# A minibinder interface with ribonuclease P protein

The target was the ribonuclease P protein component from Betaproteobacteria.

Target sequence: MTSLTPARIRGSAHYRLRGTGAFEAVFRAGRRIDGRFLQLVAAPALRSPGRVGYVIGGKAIPRAVDRNRLRRRLRETLRAARPAIAIYDVIVRVKGAVATGEIHAAAAEGPVLVEKLLAARIP

Starting binder sequence: DSYGNLPIVLRMDLTADQYLTVVYAYIDQMAEDLARDNSPETRAKVERVFQALYDRAPPEIKERIQRRYDELMRAFPPPQ

Folding the sequences together gives this model.
Amino acid sequence: MTSLTPARIRGSAHYRLRGTGAFEAVFRAGRRIDGRFLQLVAAPALRSPGRVGYVIGGKAIPRAVDRNRLRRRLRETLRAARPAIAIYDVIVRVKGAVATGEIHAAAAEGPVLVEKLLAARIP
Amino acid sequence: DSYGNLPIVLRMDLTADQYLTVVYAYIDQMAEDLARDNSPETRAKVERVFQALYDRAPPEIKERIQRRYDELMRAFPPPQ
Repeated sequence: MTSLTPARIRGSAHYRLRGTGAFEAVFRAGRRIDGRFLQLVAAPALRSPGRVGYVIGGKAIPRAVDRNRLRRRLRETLRAARPAIAIYDVIVRVKGAVATGEIHAAAAEGPVLVEKLLAARIP
Repeated sequence: DSYGNLPIVLRMDLTADQYLTVVYAYIDQMAEDLARDNSPETRAKVERVFQALYDRAPPEIKERIQRRYDELMRAFPPPQ
């Protein structure tokens, strides 16, 4: 019996994919959708609602300010997708190096990859 | 728009359990929206979105989603 109180509506952490096992399960079972900079990995959600994880490493993006910019943009994207995307556990990962001047282009892939994921369920 | 993917959702090939998961996610979003702005406009939008979800829902879950929606609306009564 799920409460709809304000405490329930505060949780960005509530929708966070957590733990090595959870990430491993999504990588193992998930469908992969590739952009130039990002990969979206999506598996059927193990619990309601599905959760989102991010893999944005210092090797790919050395500057913390750039990683934070990208992470913020991707969180906004996944939050906007949240009701429709709730059937999936999703990982958004950076595939390779992203230069400072490329952060906007990388972030712009987010909505495109989400759209492809959602469209895959339409008969 | 918090509900812009609704047309896509209504076309998805979902099991009853998956559909229930999606509806609960919509209700959570409605709670966030009503907490932020409990105006007549937001309330009207919430009602239209829920009605569309309800109408499409598999019959076996209609009572469950209605109960959850009623809980939401009790938590956010109309403003004075």

All structures and binding effects here were computed, so they are presumably reasonable guesses rather than measurements.

## Helix 4 and the loop after helix 1

In step 1, the binder was changed by M73R, at a helix 4 position with no steady target contact. Predicted binding showed essentially no net effect. The arginine found no partner on the target either, and the starting design remained the baseline.

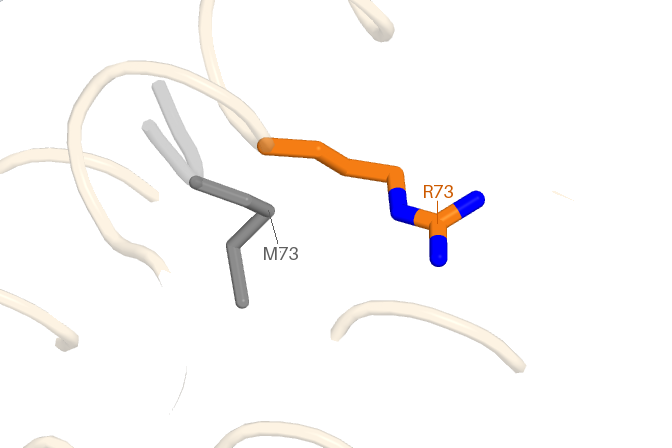
M73R, with no target residue near enough to draw; close-ups show old side chains in gray, new ones in orange and target residues in blue. In every panel, a dashed line is a polar contact in that particular model; the text follows the consensus of the predictions, so the two can differ.

Step 2 made the substitution M12L in the binder loop after helix 1, where methionine packed against target L118 and R121. The modelled complex was much weaker than the baseline, and the binder could not be placed reliably. Leucine is also hydrophobic, but it is shorter and branched, so the site may need methionine's reach and flexibility.

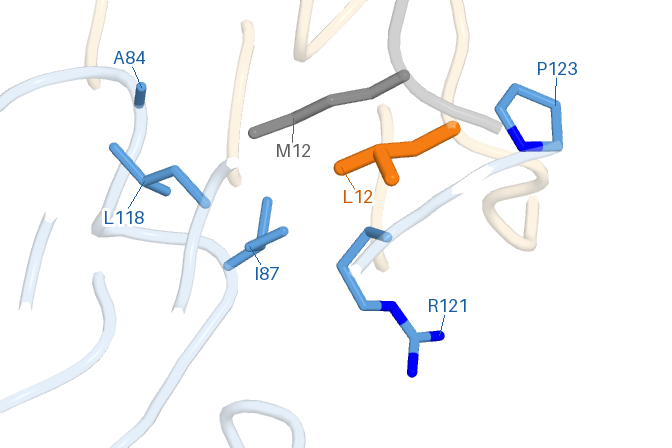
M12L, with target A84, I87, L118, R121 and P123.

Step 3 paired M12I with Q18M. Besides the methionine on target L118 and R121, this replaced a helix 2 glutamine that lay against target I87 and hydrogen-bonded to R121. The target was predicted to be bound far worse, with no dependable arrangement of the complex. A branched residue at position 12 may again have fitted poorly, though the loss of glutamine's polar group could also have contributed.

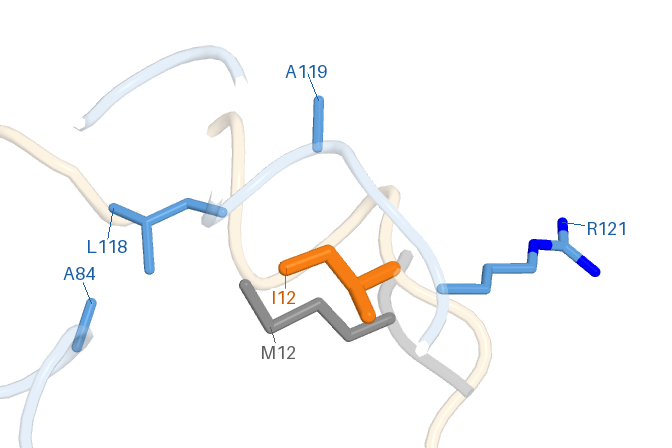
M12I, with target A84, L118, A119 and R121.

## The N-terminus, helix 2 and the contacts near target I122

Step 4 combined S2P, E32F and R56K. Binder S2 grazed target P83, E32 packed against target I9 and formed salt bridges with R79 and R82, and R56 had no lasting target contact. The variant was expected to surpass the baseline, and all three substitutions were carried forward.

Binder F32 kept the packing on target I9 without the salt bridges, P2 brushed target R79, A80 and P83, and K56 stayed off the interface. Phenylalanine may have suited the hydrophobic I9, or proline may have stiffened the N-terminus, but neither was tested alone.

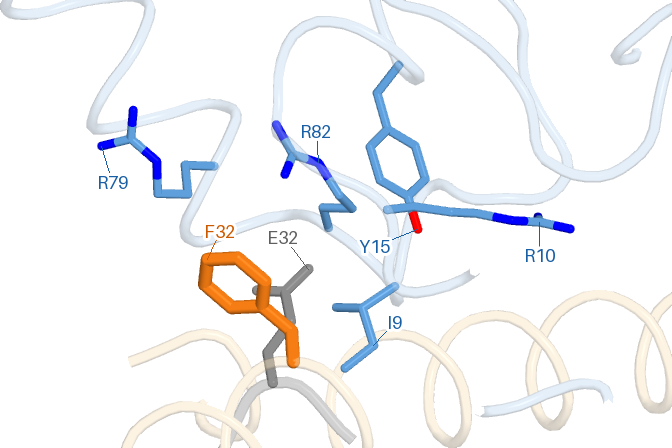
E32F, with target I9, R10, Y15, R79 and R82.

Step 5 introduced D1I, D13W and Y26W. Binder D1 lightly touched target A80, and Y26 rested on target P83. Binder D13 packed against target P123 and made hydrogen bonds to R121, one of them backbone to backbone. This binder was predicted to bind far less tightly and had no credible placement. Two bulky tryptophans may have crowded close contacts, although the three effects could not be separated.

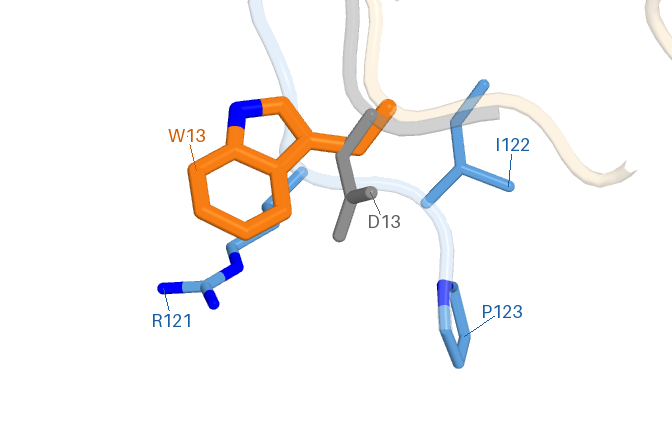
D13W, with target R121, I122 and P123.

In step 6, the binder was changed by R11Q, replacing a helix 1 arginine that lay against target I122. What followed was a large impairment of predicted binding.

Glutamine still packed on I122, and binder L14 and T21 gained contacts with target I87 and S48, respectively. However, a salt bridge between binder D28 and target R10 disappeared. Arginine's length or charge may have helped position the binder, but the local contacts did not explain the drop.

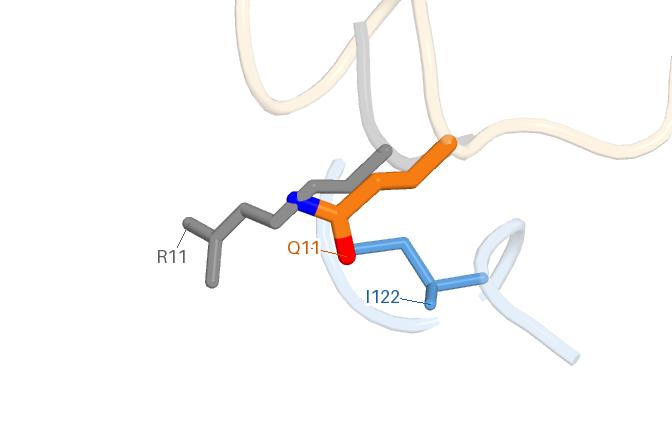
R11Q, with target I122.

Step 7 made M12S, L14F and T21D. Binder M12 sat on target L118 and R121, L14 only skimmed target I87 and R121, and T21 packed against target A86. The complex was computed to be much weaker than the baseline, and its geometry was uncertain. Serine probably could not fill the space left by methionine, while the larger F14 or a charge beside A86 may have added to the cost.

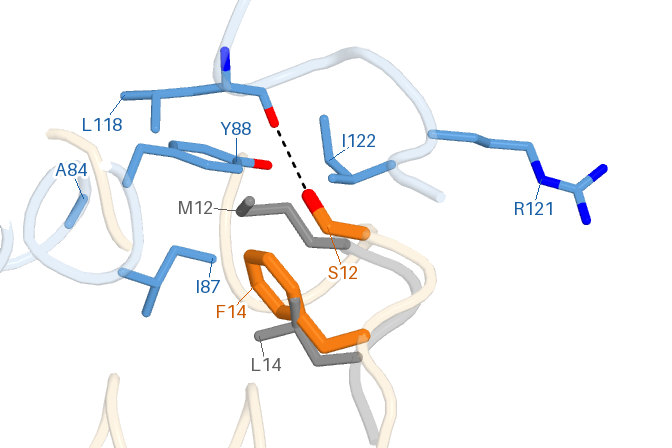
M12S and L14F, with target A84, I87, Y88, L118, R121 and I122.

Step 8 tried R11N with A31E. Binder R11 contacted target I122, and A31 was in marginal contact with target L4 and I9. The target was expected to be bound much worse than by the baseline, and no reliable complex emerged. As with glutamine, a shorter, neutral residue at position 11 may have been inadequate. A glutamate facing two hydrophobic side chains was another plausible cause.

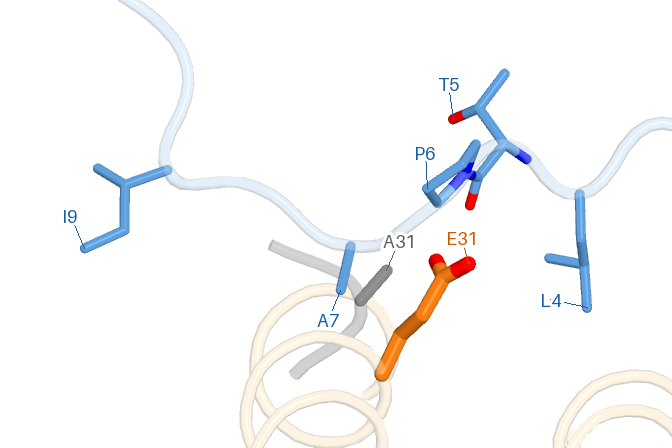
A31E, with target L4, T5, P6, A7 and I9.

## Helices 2 and 4

Step 9 applied M73R to the baseline from step 4, in which M73 still had no steady target contact. The variant was expected to bind better, and it became the baseline.

Binder R73 made no stable contact itself, but T21 gained packing on target I87, and F76 on target P6. Any benefit was probably indirect. Since the same substitution was neutral in step 1, its effect may have depended on the rest of the sequence, or reflected variation between predictions.

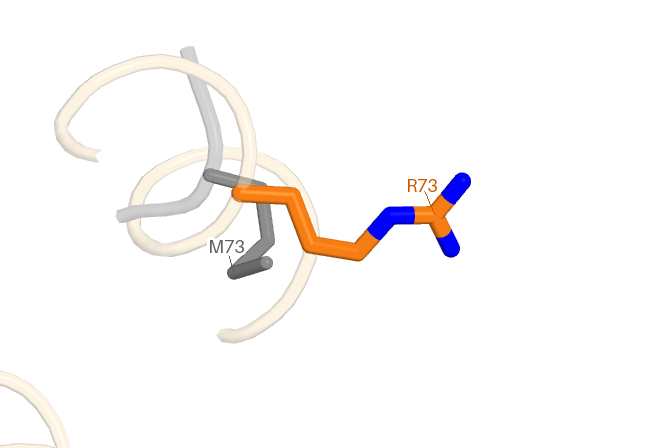
M73R, with no target residue close enough to be shown.

Step 10 combined A25S and E71S. Binder A25 packed against target P83, and E71 just reached target L4. Predicted binding was far weaker.

Binder S25 stayed on P83 and added a hydrogen bond to the backbone of target R82, while S71 grazed target L4 and P6. Three contacts with the target's N-terminus were lost: binder Y24 on M1, binder L72 on L4, and the hydrogen bond from binder R68 to the T2 backbone. Those losses plausibly outweighed the new bond.

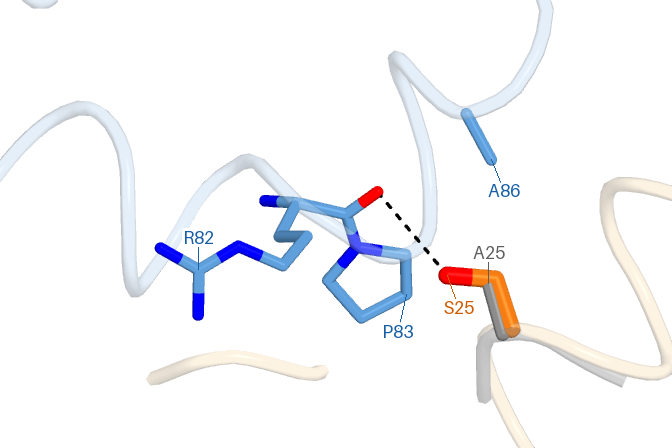
A25S, with target R82, P83 and A86.

In step 11, the binder was changed by Q18E and F32E. Its Q18 lay on target I87 and hydrogen-bonded to R121, while F32 packed against target I9. The result was an enhancement of predicted binding, and both glutamates entered the baseline.

Binder E18 kept the I87 contact and formed a salt bridge with target R121. The restored E32 packed against target R8 and paired with R79. Binder A31 also settled onto target L4, while F76 left target P6. Matching acidic side chains to target arginines probably helped, though each glutamate's share was unknown.

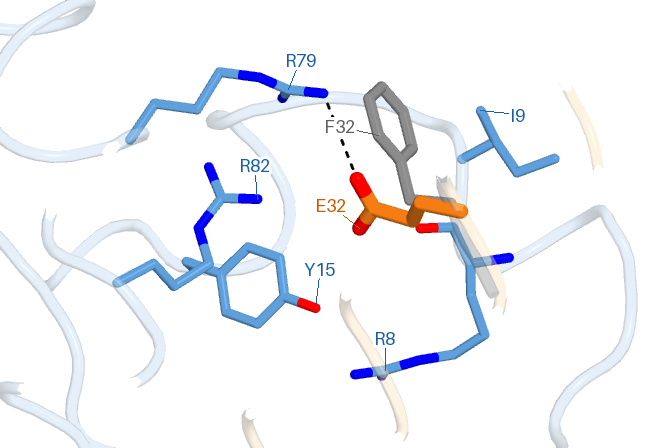
F32E, with target R8, I9, Y15, R79 and R82.

Step 12 made A25V, E32F and R36Q. Binder A25 rested on target P83, E32 contacted target R8 and paired with R79, and R36 sat near the like charge of R79. The modelled complex was less tight than the baseline, which was kept.

Binder V25 spread across target P49, R82 and P83, F32 returned to target I9, and Q36 made no steady contact. Binder N5 and T21 gained hydrogen bonds and L14 gained packing, but N5 left target A84 and L118, and I8 left target E115. Relief of the charge repulsion apparently did not offset the lost salt bridge and helix 1 packing.

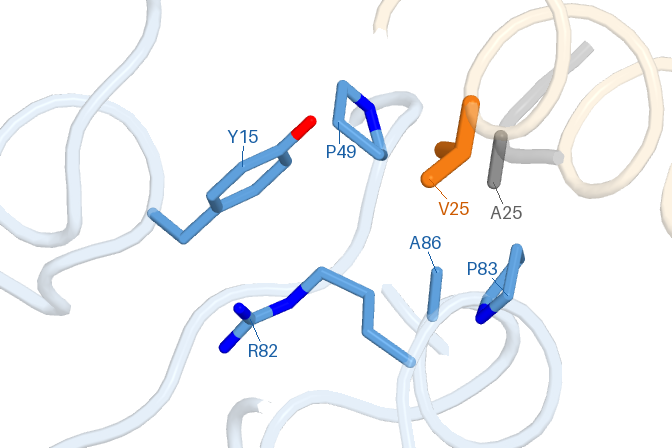
A25V, with target Y15, P49, R82, P83 and A86.

Step 13 introduced E18I, T21V and F76R. Binder E18 packed on target I87 and paired with R121, T21 lay against target A86 and I87, and F76 brushed target L4. The target was predicted to be bound far worse, and the binder's position was unresolved. As in step 3, a nonpolar residue at position 18 could offer R121 no polar partner, but in neither step was that change isolated.

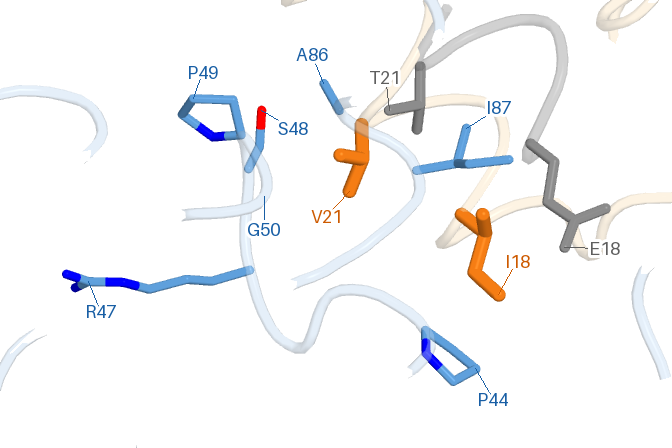
T21V and E18I, with target P44, R47, S48, P49, G50, A86 and I87.

## The surface around target P83 and A84

Step 14 paired V9A with D13E. Binder V9 packed against target A84, and D13 hydrogen-bonded to target R121 and lay on P123. The variant was expected to fall far short of the baseline.

Binder E13 preserved the aspartate's contacts, whereas A9 scarcely reached A84. Binder N5 traded its packing on target A84 and L118 for a hydrogen bond to the A80 backbone, and I8 left target E115. This pattern suggested that alanine was too small to seat helix 1, without ruling out an effect of E13.

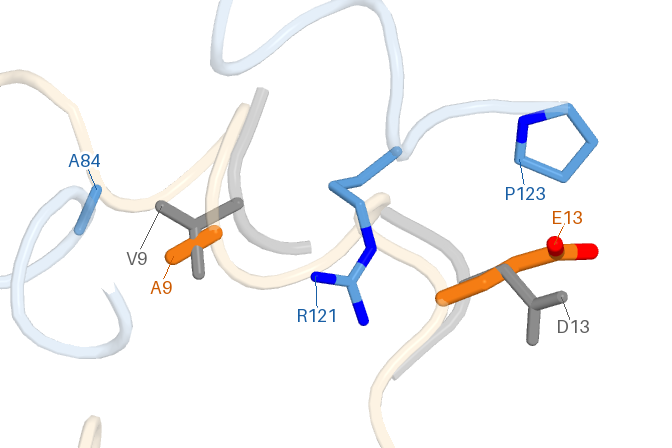
D13E and V9A, with target A84, R121 and P123.

Step 15 combined V9L, D28H and Q29E. Binder V9 sat on target A84, while D28 and Q29 only grazed target L4 and P83, respectively. This binder was predicted to bind much less tightly.

Binder H28 packed against target I9, H14 and Y15, and E29 hydrogen-bonded to Y15. Despite these and other new contacts, binder L9 had no steady partner, N5 and I8 lost target L118, and I8 also lost E115. Leucine may have been too large for valine's place, or the new helix 2 contacts may have pulled helix 1 away.

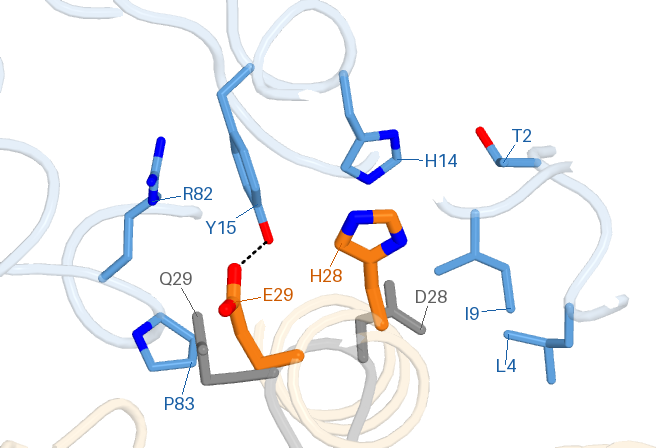
D28H and Q29E, with target T2, L4, I9, H14, Y15, R82 and P83.

In step 16, the binder was changed by Y26F, removing the hydroxyl from a ring that packed against target P83. Predicted binding was impaired, and the baseline was retained.

Phenylalanine stayed on P83, and binder N5 gained hydrogen bonds to the backbone of target A80, A81 and R82. However, binder N5 and I8 again lost target L118, and I8 lost E115. The hydroxyl had no evident bond to the target, so it may have supported helix 1 indirectly.

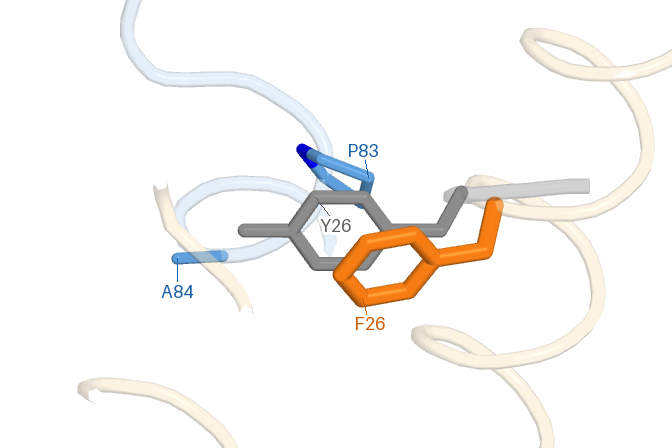
Y26F, with target P83 and A84.

## The resulting interface

The best design came from step 11. It differed from the start by S2P, Q18E, R56K and M73R, with E32 back in place. It was predicted to bind far better than the starting design, and its interface was modelled with confidence.

Final binder sequence: DPYGNLPIVLRMDLTADEYLTVVYAYIDQMAEDLARDNSPETRAKVERVFQALYDKAPPEIKERIQRRYDELRRAFPPPQ

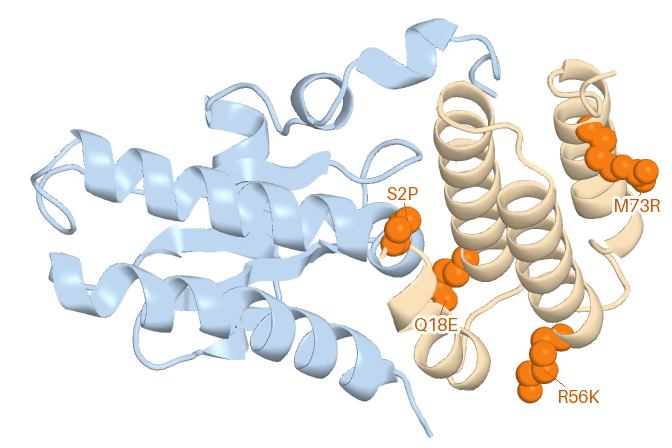
The final complex, with the target in pale blue, the binder in pale orange and side chains that differ from the start as orange spheres.

The predictions favored close packing on target A84, E115, L118, R121 and I122 by binder N5, I8, V9, R11 and M12. Single substitutions supported methionine at position 12 and arginine at 11, and combined ones pointed to valine at 9. Binder D13 anchored the loop to target R121 through backbone hydrogen bonds.

On helix 2, the predictions favored glutamates at 18 and 32 opposite target R121 and R79, threonine at 21 against A86 and I87, and a small A25 and an aromatic Y26, hydroxyl included, against P83. Binder Y24, A31, R68 and L72 held the target's N-terminus.

The changes to avoid, according to these predictions, were branched or small residues at 12, shorter neutral residues at 11 and, less certainly, a different size at 9 or a nonpolar residue at 18. New hydrogen bonds were not favored when they came at the cost of packing on target L118 or the target's N-terminus.